The surface this nanobody covers on uridine kinase from Roseivirga pacifica combines a cluster of acidic side chains, a short, largely hydrophobic stretch of chain, and a loop bearing a tryptophan. Every structure here, and every gain, loss or tie in binding, is a computational estimate rather than a measurement.

The target sequence is: MAKLILIGGISRSGKSSLAQYLAQHLPHATHIDQDEFVLPVHQIPKINDRTDWETPESIDWQQLIAKVKESLNNHSYVLLEGIFAFQNEALNDQADLKVMLKLPKEEFLVKRRKEQRWGEEPEWFLEHVWKANLIHCNPHQTTIDLTFNGIQPNEFSKIQDKIELLP

The starting nanobody is: QVQLVESGGGLVQSGDSLRLSCTASGRIPRTTQFGWYRQAPGKRRELVADITYRGSTIYADSVKGRFTISRDNTKDTVYLQMNSLKPEDTAVYYCNAQARFFTTGYWGKGTQVTVSS

Computed backbone of the complex, before any changes:
């Protein structure tokens, strides 16, 4: 039976790297990046005349859920990663494992400033992103199976081992 | 920094077709959405068409059925196929990119499209 793994957490916490590792090392696995499923910009809510990218309402949930269902039919493991991974009740109910990747605020800021290849981000915006990520990455009505704070790559195999033991 | 370079504009006759291209320099986020806007002399810049990473599109009513936006994510390039051109389509056409990681969007310098009757 196909397994759904949800990988959530704050921006820059290692979600993509973990999902890529698992997709490479688990048999018949696929990686779904939530960031590919944003709504058209004109349909995303505004805050102060700017598109509010940092909210679950920026996501085309219908298209994302359809992709997850299709992938579960065609793969043994489906790795869905994103800041909002725990924000959909149907996906939470279907998940076989939920992994939270936390990151200390100072480390988030260092990584975010270092990787500003798409333009400079002012400090007020970095603070907005941090607060919004904390609010929206935390589950409200579901439990998390594994939590890491500042995950290191040598810990990825521990998560792989847990996944391979799923009933 | 992201730079957007448009090409494909020119002078054509009513009923002709043109294909505009816009290429983004550098790596862009998967949240990036491309758009084409146009501005005729004395008018405000208006949306022509918009496309998401996975291909969802929006068109202005004035171009529906005549224009098609598409993108090649392997080349970070967006296209505007403009068929059945009318003199009213005469404008400078601008490429736009918006994404989660941009505090503001990016605009190209524009390419002139002129449609003679």
């Amino acid at each position: 039976m196909a397994k759904l793994i949800l990988i959530g957490g704050i921006s820059r916490s290692g979600k993509s790297s973990l999902a890529q590792y698992l997709a490479q090392h688990l048999p018949h696995a696929t990686h779904i990046d939530q960031d590919e499923f944003v709504l058209p910009v004109h349909q995303i809510p505004k805050i102060n005349d700017r598109t509010d990218w940092e909210t679950p309402e920026s996501i085309d949930w219908q298209q994302l859920i359809a992709k997850v269902k299709e992938s579960l039919n065609n793969h043994s493991y489906v790795l869905l990663e994103g800041i909002f991974a725990f924000q959909n009740e149907a996906l939470n109910d279907q998940a076989d494992l939920k992994v939270m990747l936390k990151l200390p605020k100072e480390e988030f800021l260092v990584k975010r400033r270092k990787e500003q290849r798409w333009g400079e981000e002012p400090e007020w915006f970095l603070e907005h992103v941090w607060k919004a990520n904390l609010i929206h990455c935390n589950p409200h009505q579901t439990t998390i199976d594994l939590t890491f704070n500042g995950i290191q790559p040598n810990e990825f195999s521990k998560i792989q081992d847990k996944i391979e033991l799923l009933p | 920094q992201v730079q957007l370079v448009e090409s494909g504009g020119g002078l054509v006759q009513s009923g002709d077709s043109l294909r505009l291209s816009c290429t983004a320099s550098g790596r862009i986020p998967r949240t990036t959405q491309f758009g084409w806007y146009r501005q005729a002399p004395g008018k405000r810049r208006e949306l022509v068409a918009d496309i998401t990473y996975r291909g969802s599109t929006i068109y202005a009513d004035s171009v529906k059925g005549r224009f098609t936006i598409s993108r090649d994510n392997t080349k970070d390039t967006v296209y505007l196929q403009m068929n059945s051109l009318k003199p009213e389509d005469t404008a400078v056409y601008y490429c736009n990119a918006q994404a989660r990681f941009f505090t503001t969007g990016y605009w190209g310098k524009g390419t002139q499209v002129t449609v003679s009757s």

Residues are numbered sequentially along each chain, without an antibody numbering scheme. Each variant is built on and compared with the best design so far, which I call the parent sequence.

We begin with Gln33Glu + Arg54Gln. In CDR1, Gln33 hydrogen-bonds to the backbone of the target's Leu39 and Val41, while Arg54 in CDR2 forms a salt bridge with the target's Glu36 and a hydrogen bond with Gln63. With these edits, the binder is predicted to hold the target far less firmly. No reliable complex emerges, so there are no new contacts to inspect. Both edits make the binder more negative, which may suit this acidic surface poorly.

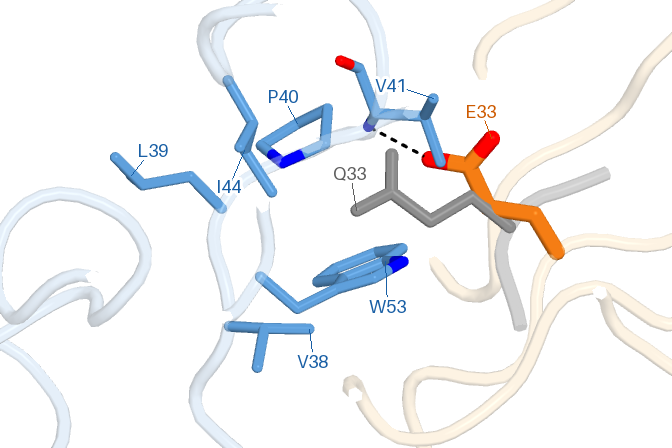
Gln33Glu beside the target's Leu39, Pro40 and Val41, with the old side chain gray, the new one orange and target residues blue. Dashes in these pictures mark polar contacts in a single prediction; the discussion ignores those that don't recur across predictions.

In Pro29Trp + Ala99Leu, the CDR1 proline rests against the target's Trp118, and the CDR3 alanine just grazes its Trp53. When you put both edits into the binder, predicted affinity falls sharply. The binder cannot be placed with confidence. Either larger side chain might crowd the interface, and losing the proline could also loosen CDR1.

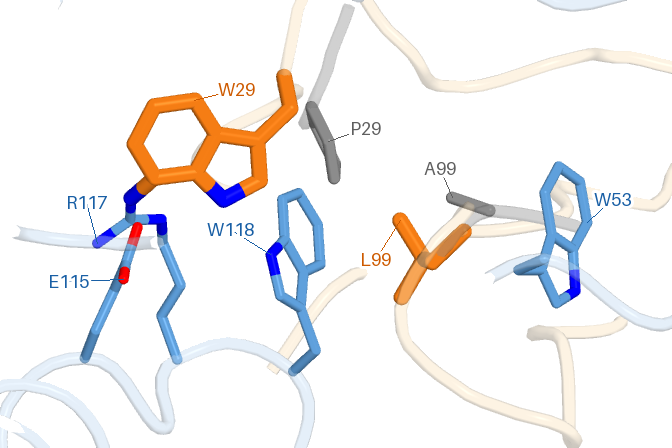
Pro29Trp and Ala99Leu with the target's Trp53, Arg117 and Trp118.

Next is Arg27Asn + Tyr53Lys. Arg27 in CDR1 makes a backbone hydrogen bond to the target's Trp118 but sits near the like charge of Arg117, and Tyr53 in CDR2 leans on the target's Glu36. The predicted call is much weaker binding. Again the placement is uncertain. Removing a repulsion and offering lysine to a glutamate both look sensible on paper, so charge alone does not explain this.

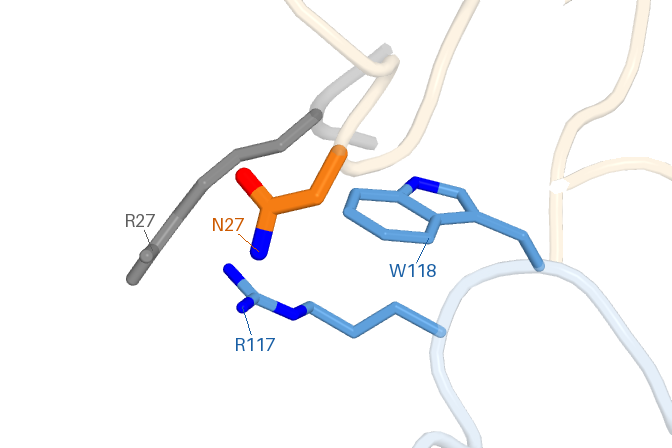
Arg27Asn near the target's Arg117 and Trp118.

Ser56Thr + Phe101Tyr changes a CDR2 serine that only brushes the target's Pro40 and Gln63, and a CDR3 phenylalanine lying against its Arg112 and Trp118. As a result of the pair, computed affinity increases, and both edits enter the parent sequence. Thr56 now sits against Pro40, plausibly helped by its extra methyl, while Tyr101 keeps the old ring's partners. Either edit could supply the gain.

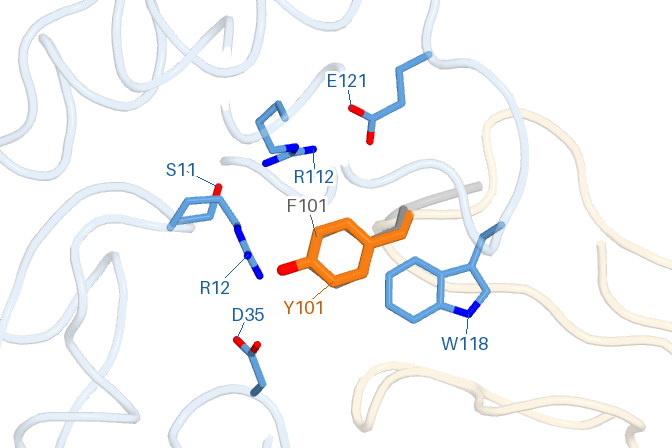
Phe101Tyr among the target's Ser11, Arg112, Trp118 and Glu121.

Arg54Tyr + Thr103Ser replaces the arginine paired with the target's Glu36, and a CDR3 threonine that touches its Glu121 and Pro122 and makes a backbone hydrogen bond to Arg50. This leaves the modelled hold looser than that of the parent sequence. Tyr54 lies against Phe37 and Gln63 but leaves Glu36. Ser103 gains a hydrogen bond to the Glu120 backbone but leaves Pro122, and the binder's Arg100 loses packing against the target's Glu54. The lost packing may outweigh the new bond.

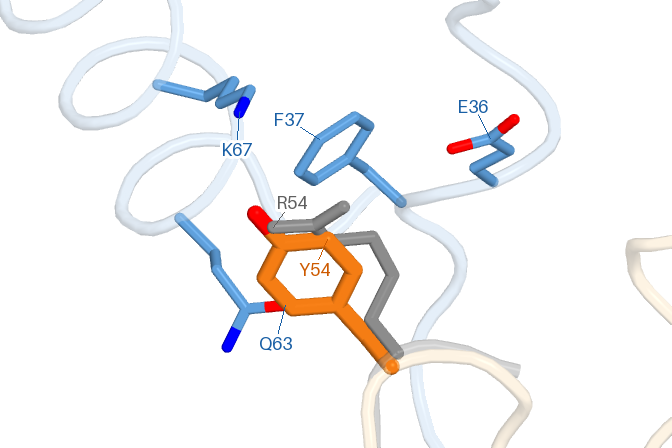
Arg54Tyr with the target's Glu36, Phe37, Gln63 and Lys67.

Pro29Trp + Gln33Trp alters the proline on the target's Trp118 and the glutamine nestled against its Pro40, Val41 and Trp53. With two tryptophans in CDR1, the binder is expected to grip far less firmly. There is no dependable model of the complex. Both variants containing Trp29 behave this way, which makes it suspect, though an indole at 33 may also be too large.

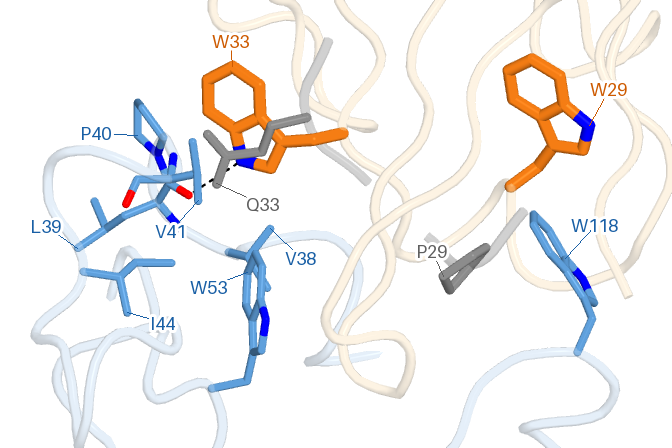
Gln33Trp and Pro29Trp with the target's Leu39, Pro40, Val41, Trp53 and Trp118.

Arg27Ile + Tyr101Trp takes the arginine beside the target's Arg117 and the tyrosine against its Arg112 and Trp118. Put these into the binder and predicted affinity falls. Yet Ile27 removes the repulsion, keeps the backbone bond and touches Arg117 and Trp118, while Trp101 retains its partners and reaches Ser11. The contacts do not account for the loss.

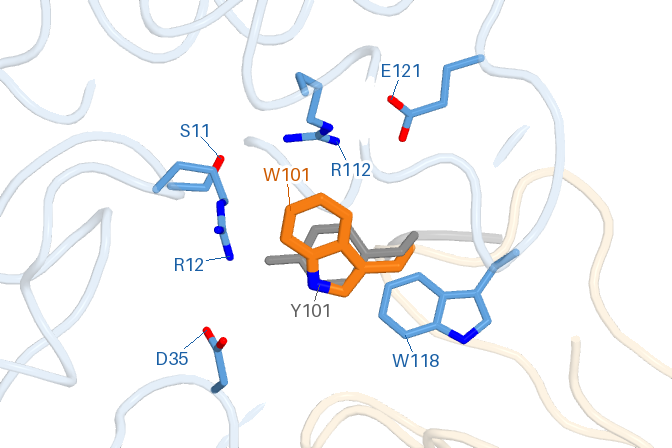
Tyr101Trp among the target's Ser11, Arg112 and Trp118.

Thr31Ser + Arg54Val trims a CDR1 threonine touching the target's Asp35 and Val38, and the arginine that pairs with its Glu36 but also lies near Lys67. Here the prediction is enhanced binding, and both edits are carried forward. Ser31 keeps the same neighbours, Val54 fits against Glu36 and Phe37, and the binder's Gln33 gains contact with Val38. So the salt bridge is dispensable. Compact packing without the Lys67 repulsion may help, but the tyrosine variant also shed that repulsion, and Ser31 may share the credit.

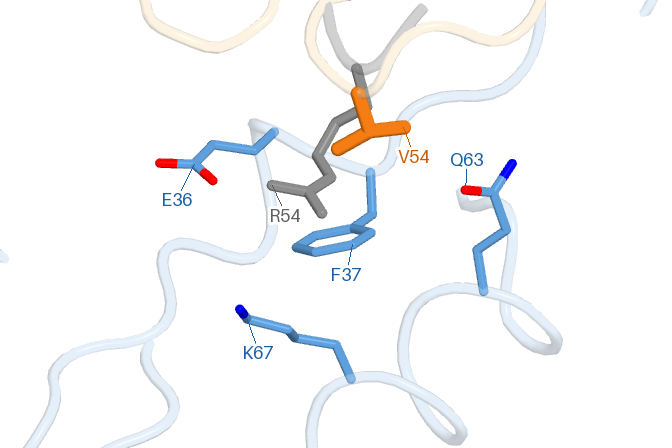
Arg54Val with the target's Glu36, Phe37 and Lys67.

Arg30Asn changes a CDR1 arginine that forms a salt bridge with the target's Glu36. With this edit, computed affinity holds about level, and the parent sequence stays as it is. Asn30 still touches Glu36 and hydrogen-bonds to it and to Asp33. A neutral donor can apparently stand in for the charge.

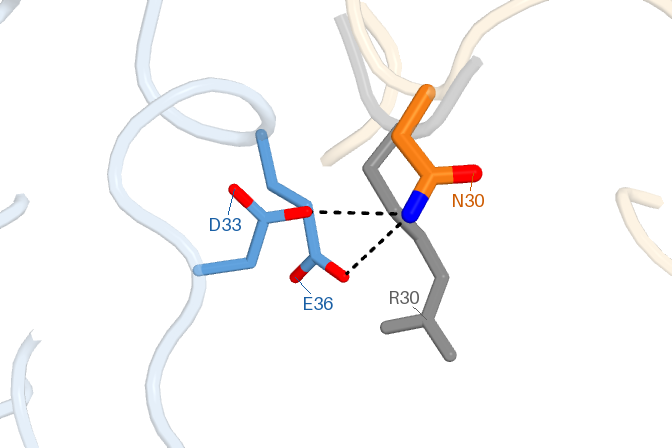
Arg30Asn facing the target's Asp33 and Glu36.

Tyr53Glu replaces the CDR2 ring resting on the target's Glu36. It leaves the predicted hold far looser. Glu53 brings its carboxylate close to that of Glu36, and repulsion is the likely cost. The binder's Tyr37 and Leu47 gain contact with the target's His42, but Arg30, Ser31 and Arg100 lose packing on the target's Glu36, Val38 and Ile83, respectively. Since the lysine variant also fared badly, losing the ring may matter too.

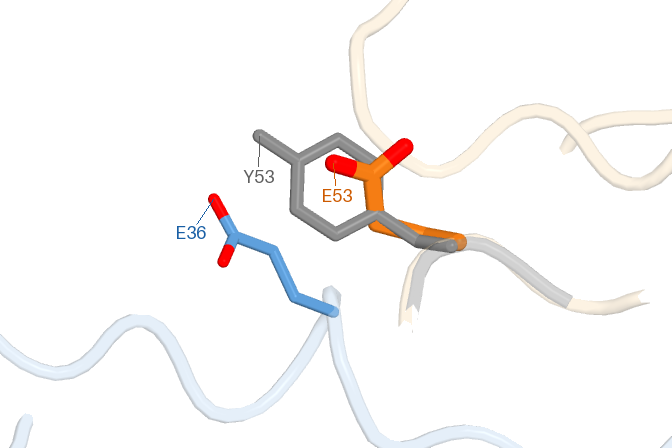
Tyr53Glu next to the target's Glu36.

Gln33Asn shortens the side chain that lies along the target's Val38, Pro40 and Val41 and bonds to the Leu39 and Val41 backbone. With this edit, the binder is predicted to hold more firmly, and Asn33 joins the parent sequence. It keeps the hydrogen bond to Leu39 but gives up the other contacts, so they do not explain the gain. Perhaps the shorter amide fits this spot more easily.

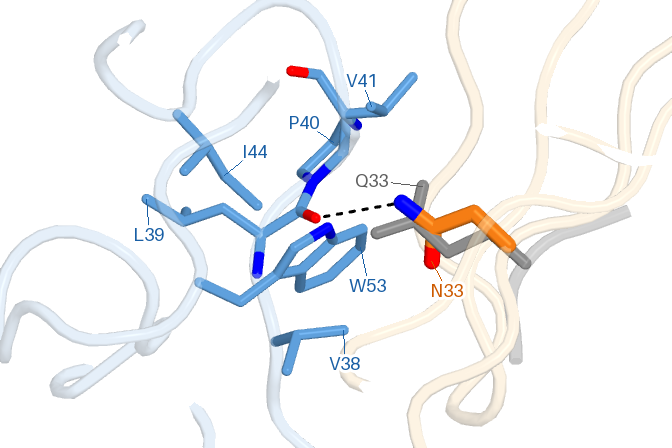
Gln33Asn along the target's Val38, Leu39, Pro40 and Val41.

Ala99Ile + Tyr106Leu lies wholly in CDR3. Ala99 now makes a backbone hydrogen bond to the target's Trp53, and Tyr106 touches its Trp118 and bonds to that residue's backbone. When you introduce the pair, modelled affinity drops steeply. Ile99 contacts Trp118 instead of Trp53, Leu106 hardly reaches Trp118, and both hydrogen bonds disappear. Their loss is a plausible cause, and this is the second poor result with a larger residue at 99.

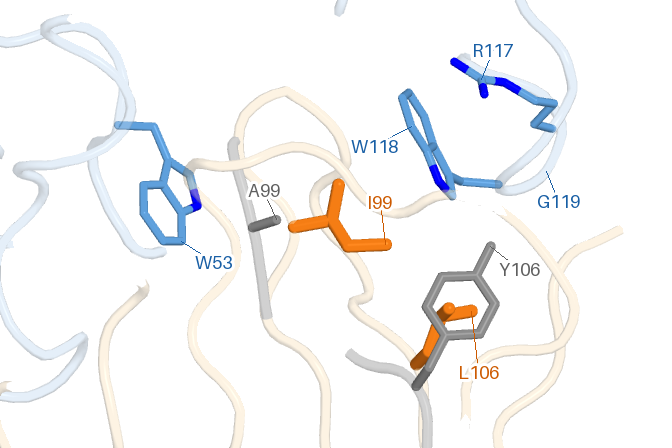
Tyr106Leu and Ala99Ile with the target's Trp53, Arg117 and Trp118.

Arg30Ser + Gln98Asp alters the arginine paired with the target's Glu36 and a CDR3 glutamine touching its Val41. The computed call is greatly reduced binding. No trustworthy arrangement is found. Serine may be too short to bond as asparagine did, and aspartate would put a charge beside a hydrophobic side chain.

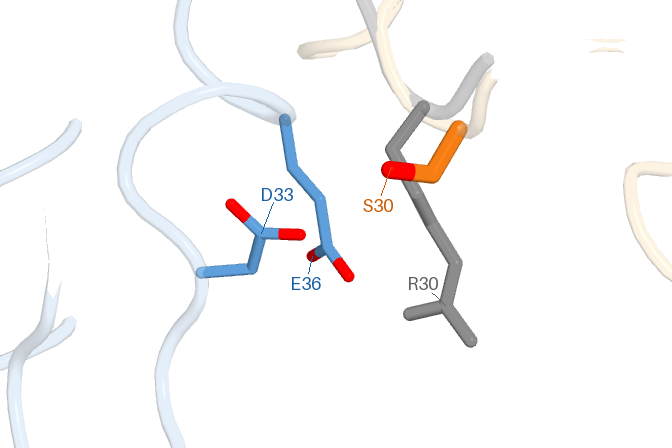
Arg30Ser, laid onto the earlier design's pose, with the target's Asp33 and Glu36.

Arg30Ala + Tyr101Trp removes that same salt bridge and enlarges the ring against the target's Arg112 and Trp118. As a result, predicted affinity decreases markedly. The binder's position is again unresolved. Alanine offers the target's acids no side-chain donor, and Trp101 has already appeared in a weaker variant, so both could contribute.

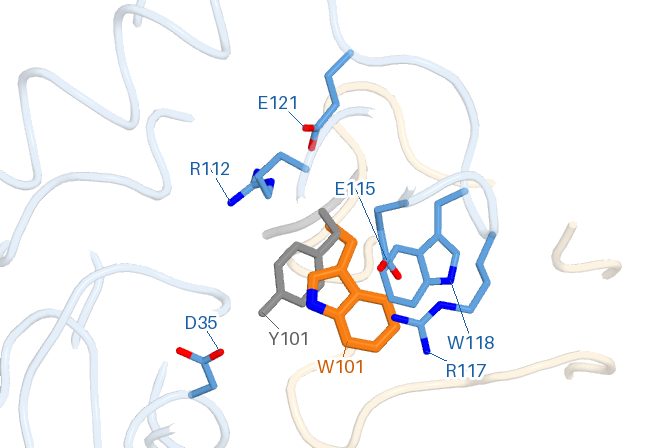
Tyr101Trp, laid onto the earlier design's pose, with the target's Arg112, Trp118 and Glu121.

Asp50Asn + Tyr53Phe changes two CDR2 residues: an aspartate now only skimming the target's Pro40, Val41 and His42, and the tyrosine on its Glu36. The pair leaves the predicted hold tighter and is adopted into the parent sequence. Asn50 settles against His42, Phe53 stays on Glu36, and the binder's Asn33 gains contact with Pro40. Neutralising the aspartate may ease the approach to an acidic surface, while the tyrosine hydroxyl seems unnecessary, though neither edit is tested alone.

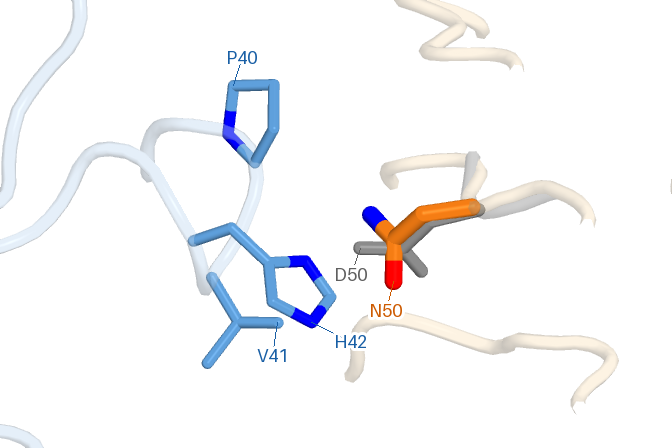
Asp50Asn with the target's Pro40, Val41 and His42.

In Asn33Val + Arg100His, the asparagine touches the target's Pro40 and Val41 and now bonds to the Val41 backbone. Arg100 in CDR3 forms salt bridges with the target's Asp35 and Glu54, bonds to the Trp53 backbone, and lies against Trp53 and Ile83. With these edits, the binder is expected to hold less firmly. Val33 retains only the Val41 packing. His100 keeps touching Trp53 and gains a backbone bond to Arg112, but the salt bridges are gone. Shorter and mostly uncharged, histidine probably cannot bridge those acids, although the missing amide at 33 may also count.

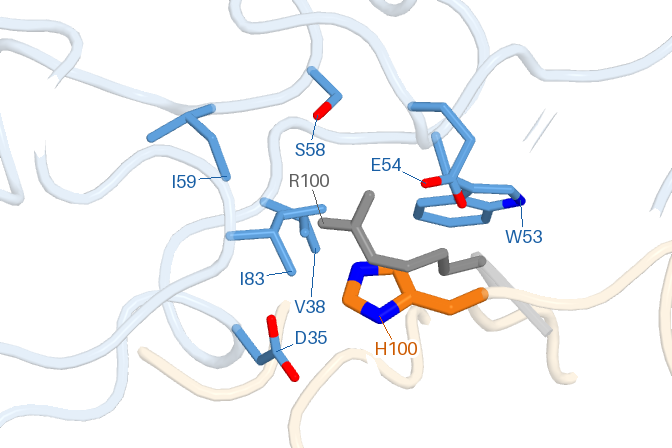
Arg100His among the target's Asp35, Trp53, Glu54 and Ile83.

The best design overall carries Thr31Ser + Gln33Asn + Asp50Asn + Tyr53Phe + Arg54Val + Ser56Thr + Phe101Tyr. It is predicted to bind far better than the start, with a confidently modelled interface.

Its sequence is: QVQLVESGGGLVQSGDSLRLSCTASGRIPRSTNFGWYRQAPGKRRELVANITFVGTTIYADSVKGRFTISRDNTKDTVYLQMNSLKPEDTAVYYCNAQARYFTTGYWGKGTQVTVSS

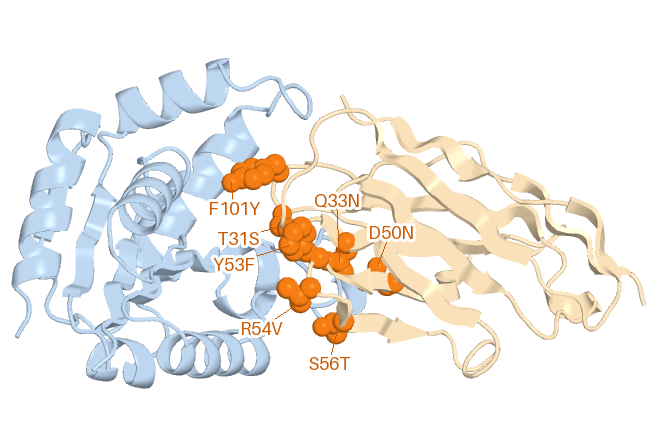
The whole final complex, with the target pale blue, the binder pale orange and side chains that differ from the start as orange spheres.

Against the target's acidic cluster of Asp33, Asp35, Glu36 and Glu54, the predictions favor a binder with arginine at 100, arginine or asparagine at 30, and an uncharged aromatic ring at 53. Along the target's Phe37 to His42, they favor compact, neutral side chains: Ser31, Asn50, Val54 and Thr56 for close packing, and Asn33 to bond with the backbone. Around its Trp118, they favor keeping the binder's Pro29, Tyr101, Phe102 and Tyr106, with Arg27 tolerated despite the nearby like charge and a small alanine at 99 by the target's Trp53.

The predictions disfavor added negative charge, most clearly at binder position 53, along with bulky replacements at 29, 33, 99 or 101 and very short side chains at 30. Most of these preferences come from paired edits or unchanged contacts, so only those for asparagine at 30 and 33 and against glutamate at 53 rest on an isolated change.